User: The target is the competence-specific regulator from Amphritea balenae, or possibly one domain of it.

Target sequence: MAALPGLGPKSAQWLAQVGIITEQQLRKLGPVRAFLLLERGCSVKPSLNFLYAMVGALEERHWQDVALHDKARLLMELESYREMDQFFE

Starting minibinder: RSRRKELFRRLYKIFRKQRRRFEKNRDEDFIEAFLAQLRIFREFLERFPGGDEEAEELFRFIERAKNVENPEELLRAFRELLEILKRFIKQ

Where does the binder sit?

Model: Its first two helices lie against a helical stretch of the target from Arg73 to Phe88 and also reach target Arg33. Every residue discussed with a number above 70 is the target's. All structures and binding outcomes here are computed, not measured. The best design so far, initially the starting one, serves as the template.

User: Do Ile40→Val, Phe44→Tyr and Phe59→Met hurt binding?

Model: Yes, predicted binding weakens, so the template stays. Val40 still rests on Glu77, Ser80 and Tyr81, Tyr44 adds a hydrogen bond to Asp85, and position 59 remains off the interface. Elsewhere, binder Arg10 loses Phe87 and Phe30 loses Met76. No single cause stands out.

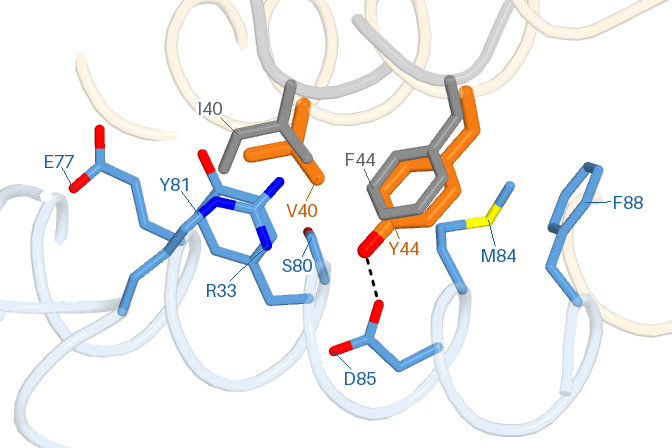
Phe44→Tyr and Ile40→Val near target Ser80, Tyr81 and Asp85, with old side chains gray, new ones orange and target residues blue. Dashes in these pictures mark polar contacts in a single prediction; only those that persist from model to model count as bonds in the text.

User: How would you classify Glu32→Leu, Glu43→Ala and Arg47→Lys?

Model: Strongly affinity-reducing in the prediction, with no reliable pose. Alanine cannot keep Glu43's salt bridge to target Arg33, while lysine preserves the positive charge that Arg47 holds near that same residue. That balance may be unfavorable.

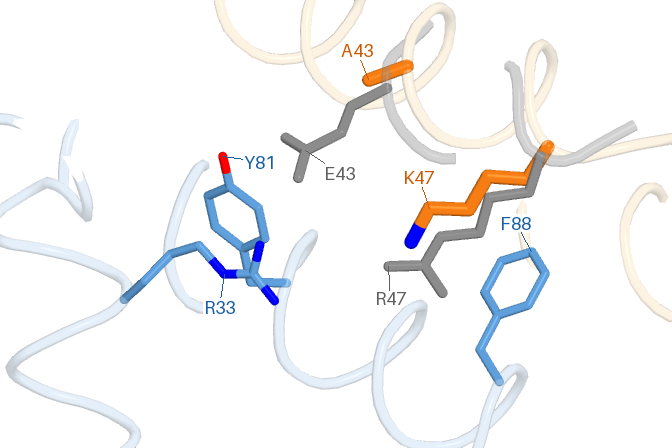
Arg47→Lys and Glu43→Ala near target Arg33, Tyr81 and Phe88.

User: Does a design with Glu32→Pro, Phe44→Tyr and Phe48→Tyr outperform the template?

Model: Yes, it is predicted to bind better and becomes the template. Tyr44 keeps the ring's contacts with Tyr81, Met84 and Phe88, while its hydroxyl bonds to target Arg33 and Asp85. Tyr48 newly reaches Phe88, and position 32 still only grazes Arg73. Tyr44 also appears in the weaker first design, so it guarantees nothing by itself.

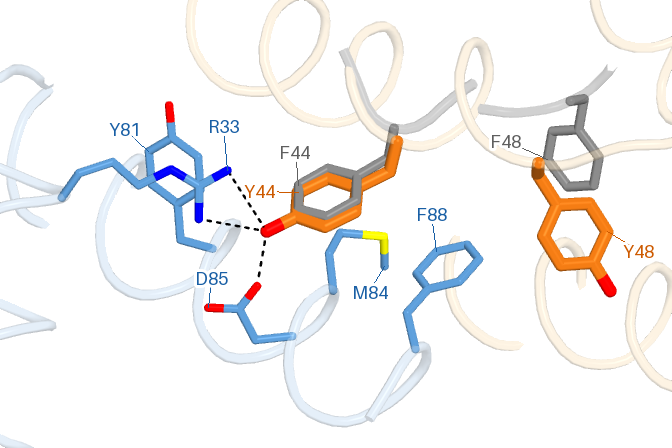
Phe44→Tyr and Phe48→Tyr near target Arg33, Asp85 and Phe88.

User: Are Arg3→Leu, Gln37→Met and Glu43→Ala harmful?

Model: Yes, expected binding falls sharply, and no dependable pose emerges. In the template, Arg3 hydrogen-bonds to Phe87's backbone and Gln37 to Ser80, bonds these nonpolar side chains cannot reproduce.

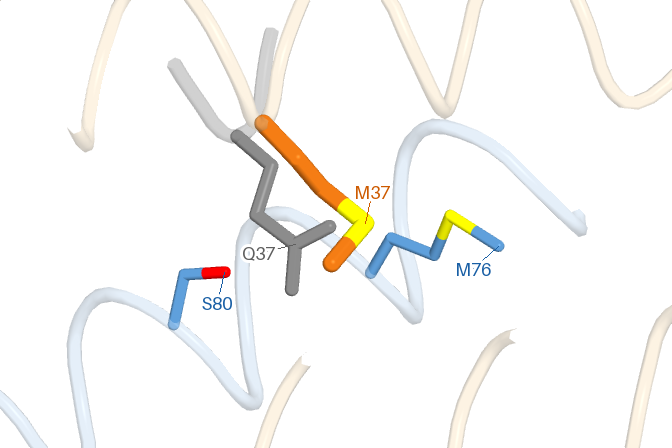
Gln37→Met near target Met76 and Ser80.

User: Where do Arg3→Met, Gln18→Met and Phe41→Thr fall?

Model: They greatly reduce predicted affinity. Met3 keeps Phe87 without the backbone bond, and Met18 keeps Met76. Phe41 covers Ser80 and Met84 in the template, but the smaller threonine makes no lasting contact, plausibly leaving a gap.

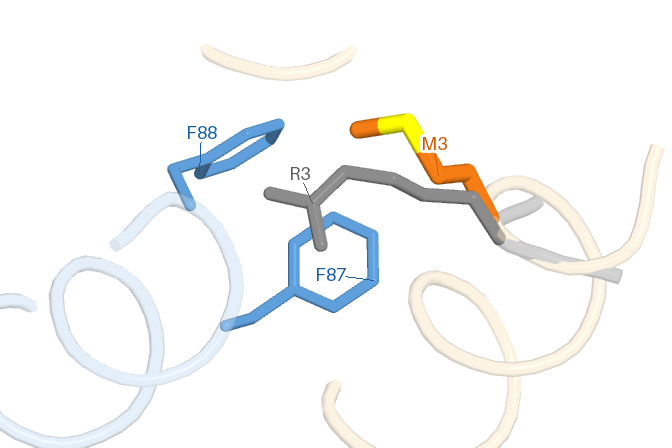
Arg3→Met near target Phe87 and Phe88, with the old binder laid onto the new pose.

User: Do Leu7→Glu, Gln37→Ala and Ile40→Val beat the template?

Model: No, the design is predicted to do far worse, and its placement is uncertain. Glutamate puts a charge where Leu7 nestles against nonpolar Met84, Phe87 and Phe88, which is probably costly. The other replacements shorten side chains facing Ser80.

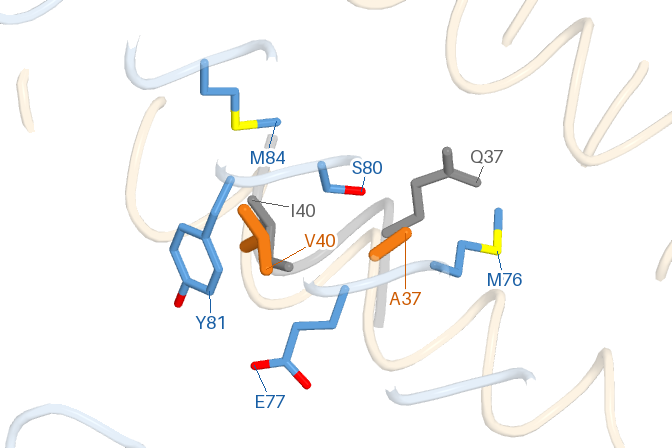
Ile40→Val and Gln37→Ala near target Met76, Ser80 and Tyr81.

User: Does binding suffer with Arg3→Leu, Ala36→Ile and Gln37→Leu?

Model: Yes, badly, in the model. The binder shifts, Leu3 leaves Phe87, and Leu37 loses Met76 and the Ser80 bond. Ile36 trades Arg73 for Tyr81, while binder Leu7 loses Met84 and Phe88. The branched side chains may fit poorly at 36 and 37.

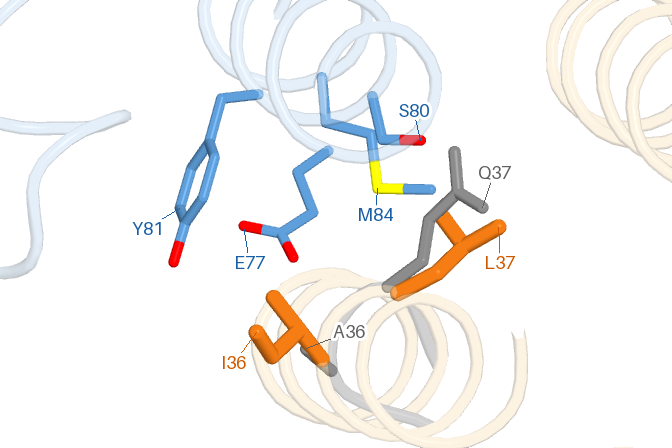
Ala36→Ile and Gln37→Leu near target Glu77, Ser80 and Tyr81, with the old binder laid onto the new pose.

User: How do Pro32→Phe, Ala36→Lys and Gln37→Ser rate?

Model: As a large loss of computed affinity. Phe32 settles against Arg73, but Lys36 gives up that residue, and Ser37 keeps the Ser80 bond without reaching Met76. Binder Arg39 also loses its salt bridge to Glu77. Preserving the Ser80 bond appears insufficient.

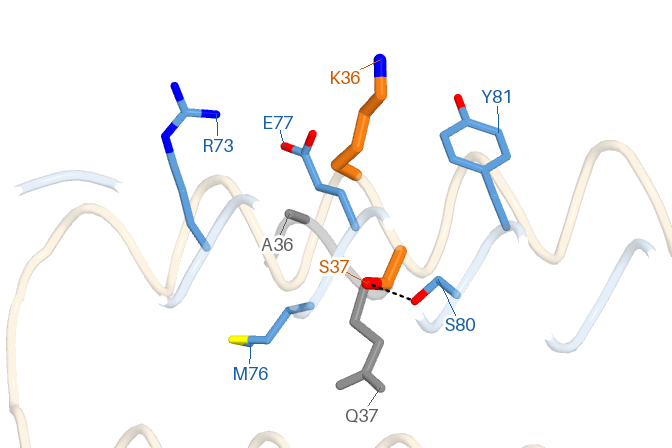
Ala36→Lys and Gln37→Ser near target Arg73, Glu77 and Ser80.

User: Is a design with Arg10→Thr, Gln18→Gly and Ile40→Tyr better than the template?

Model: No, its predicted binding is much poorer, with no trustworthy pose. Threonine cannot retain Arg10's salt bridge to Glu83, glycine removes a side chain touching Met76, and tyrosine may overcrowd Ile40's place.

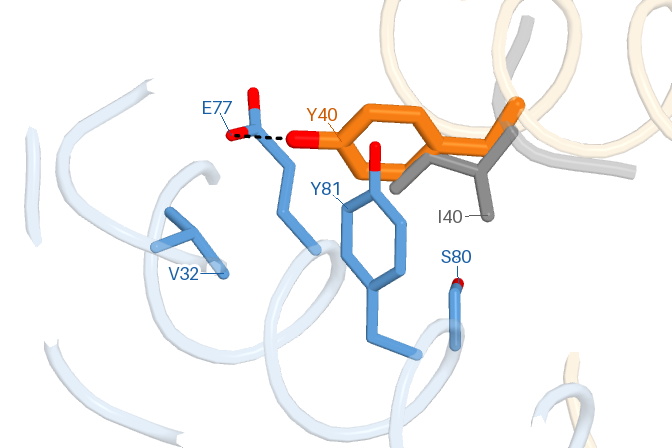
Ile40→Tyr near target Glu77, Ser80 and Tyr81.

User: Do Ile40→Leu, Glu43→Arg and Tyr48→Phe impair binding?

Model: Yes, severely by prediction, leaving the pose unresolved. Leucine reshapes the side chain facing Tyr81, arginine may be repelled by target Arg33, and Phe48 restores a residue that originally misses Phe88.

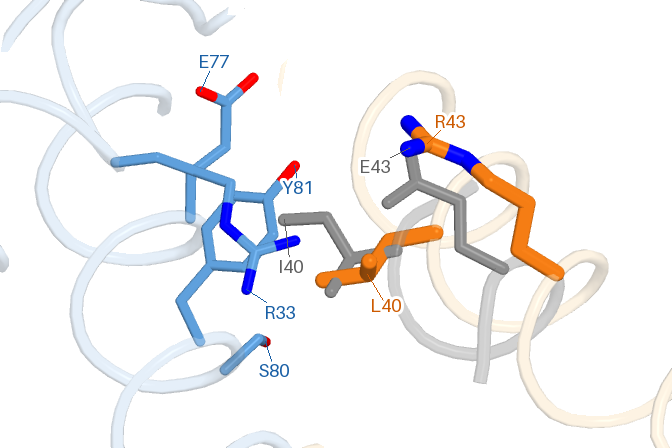
Ile40→Leu and Glu43→Arg near target Arg33, Glu77 and Tyr81.

User: What class do Glu6→Arg and Ile14→Arg belong in?

Model: Affinity-enhancing, as modelled, and this becomes the template. Position 6 still lies against Phe87. Where Ile14 merely touches Glu83, Arg14 forms salt bridges with Glu79 and Glu83 and a hydrogen bond to Ser80. Matching this acidic patch plausibly outweighs the hydrogen bonds lost at binder Arg3 and Gln37, though neither replacement is tested alone.

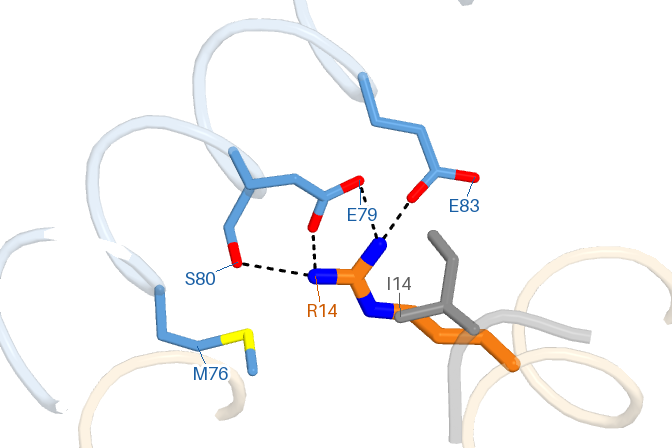
Ile14→Arg near target Glu79, Ser80 and Glu83.

User: Do Glu43→Ser and Tyr44→Val improve on this template?

Model: No, they are predicted to fall far short, with no convincing pose. Glu43 now hydrogen-bonds to Tyr81, which serine may not reach. Valine lacks both Tyr44's broad ring and its hydroxyl for target Arg33 and Asp85.

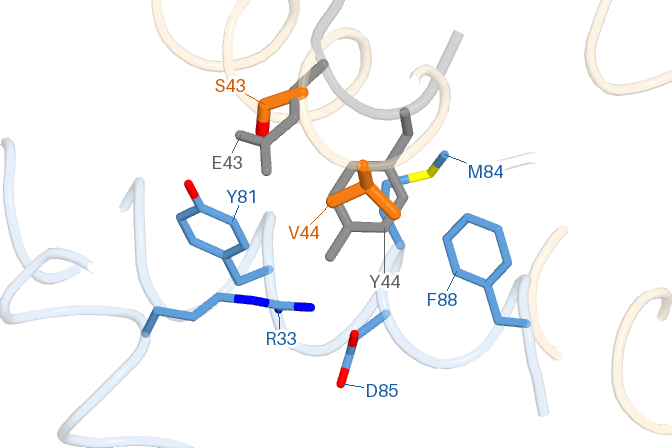
Tyr44→Val and Glu43→Ser near target Arg33, Tyr81 and Asp85.

User: Do Arg14→Ile, Ile40→Val and Phe41→Asp weaken binding?

Model: Yes, greatly, according to the prediction, which cannot place the binder reliably. Isoleucine forfeits Arg14's salt bridges, valine trims position 40, and aspartate brings a charge to Phe41's spot beside Met84. Any of these could contribute.

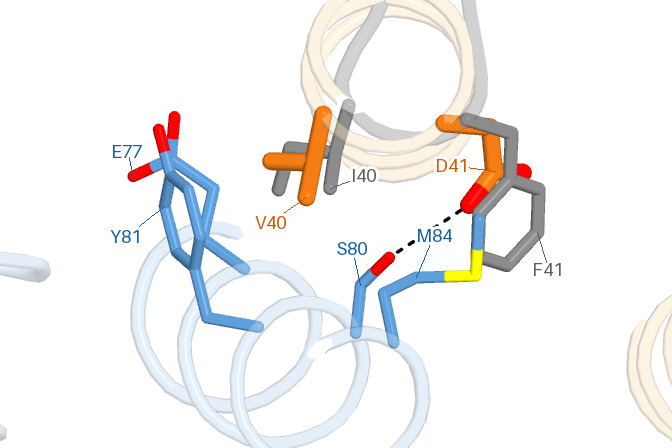
Ile40→Val and Phe41→Asp near target Ser80, Tyr81 and Met84.

User: How would you label Arg10→His, Ala33→Tyr and Phe41→Ser?

Model: Strongly affinity-reducing, as computed. Binder Tyr33 adds Ala72 and Arg73 to its Met76 contact, but His10 loses the Glu83 salt bridge and Ser41 only brushes Met84. Binder Arg14 also lets go of Glu79 and Ser80, so the added bulk seems poor compensation.

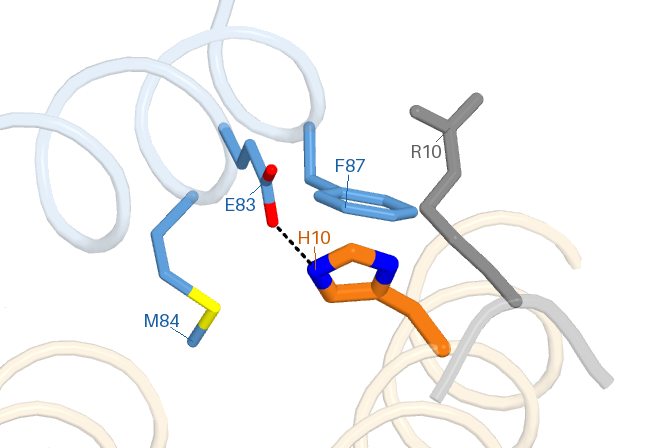
Arg10→His near target Glu83, Met84 and Phe87.

User: Do Arg3→Met, Ala33→Pro and Pro49→Phe outdo the template?

Model: Yes, predicted binding improves, making this the template. Met3 reaches Phe88 as well as Phe87, binder Pro33 adds Ala72 to Met76, and Phe49 meets Phe88 where proline has no steady contact. Wider nonpolar coverage probably helps. Met3's earlier poor showing may therefore reflect the replacements accompanying it.

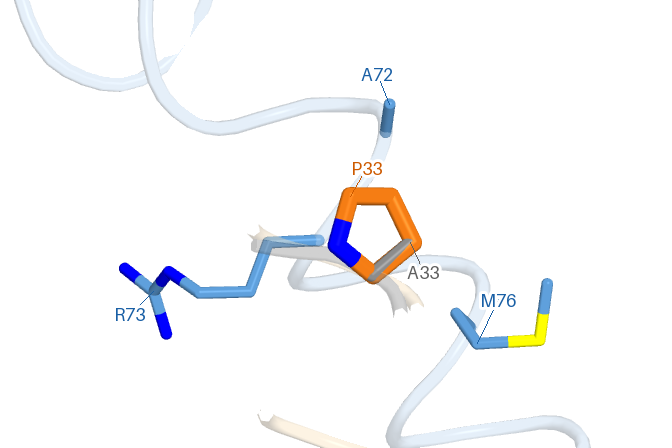
Ala33→Pro near target Ala72, Arg73 and Met76.

User: Are Arg10→Pro and Glu43→Gln detrimental?

Model: Yes, expected binding weakens, and the template stays. Pro10 loses Phe87 and the Glu83 salt bridge, and proline can distort a helix. Gln43 lacks Glu43's hydrogen bond to Tyr81.

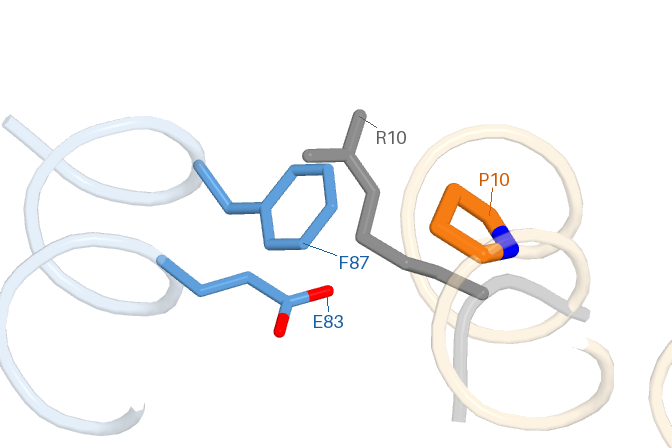
Arg10→Pro near target Glu83 and Phe87.

User: Which design is best overall?

Model: The current template, predicted to bind far better than the start, with a confidently modelled interface. It carries Arg3→Met, Glu6→Arg, Ile14→Arg, Glu32→Pro, Ala33→Pro, Phe44→Tyr, Phe48→Tyr and Pro49→Phe.

Its sequence: RSMRKRLFRRLYKRFRKQRRRFEKNRDEDFIPPFLAQLRIFREYLERYFGGDEEAEELFRFIERAKNVENPEELLRAFRELLEILKRFIKQ

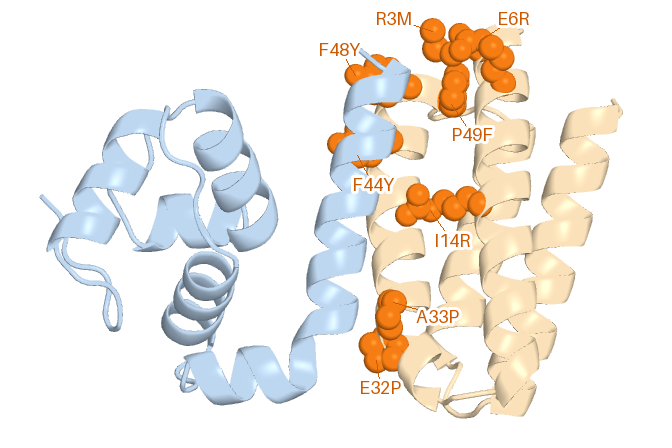
The whole final complex, with the target pale blue, the binder pale orange and side chains differing from the start as orange spheres.

User: What does this target want from a binder?

Model: The predictions favor nonpolar and aromatic side chains around Met84, Phe87 and Phe88, supplied by binder Met3, Leu7, Phe41, Tyr44, Tyr48 and Phe49. They favor arginines at 10, 14 and 39 opposite Glu83, Glu79 and Glu77, and Tyr44's hydroxyl between target Arg33 and Asp85. Binder Pro32, Pro33 and Ala36 offer compact contacts along Ala72 to Glu77.

They also favor keeping binder Gln37, Ile40 and Glu43, since every design replacing one fares worse. Avoid charges at 7 and 41, small side chains at 41 and 44, and losing the positive charge at 10 or 14. Because replacements always come in groups, each individual preference remains an inference.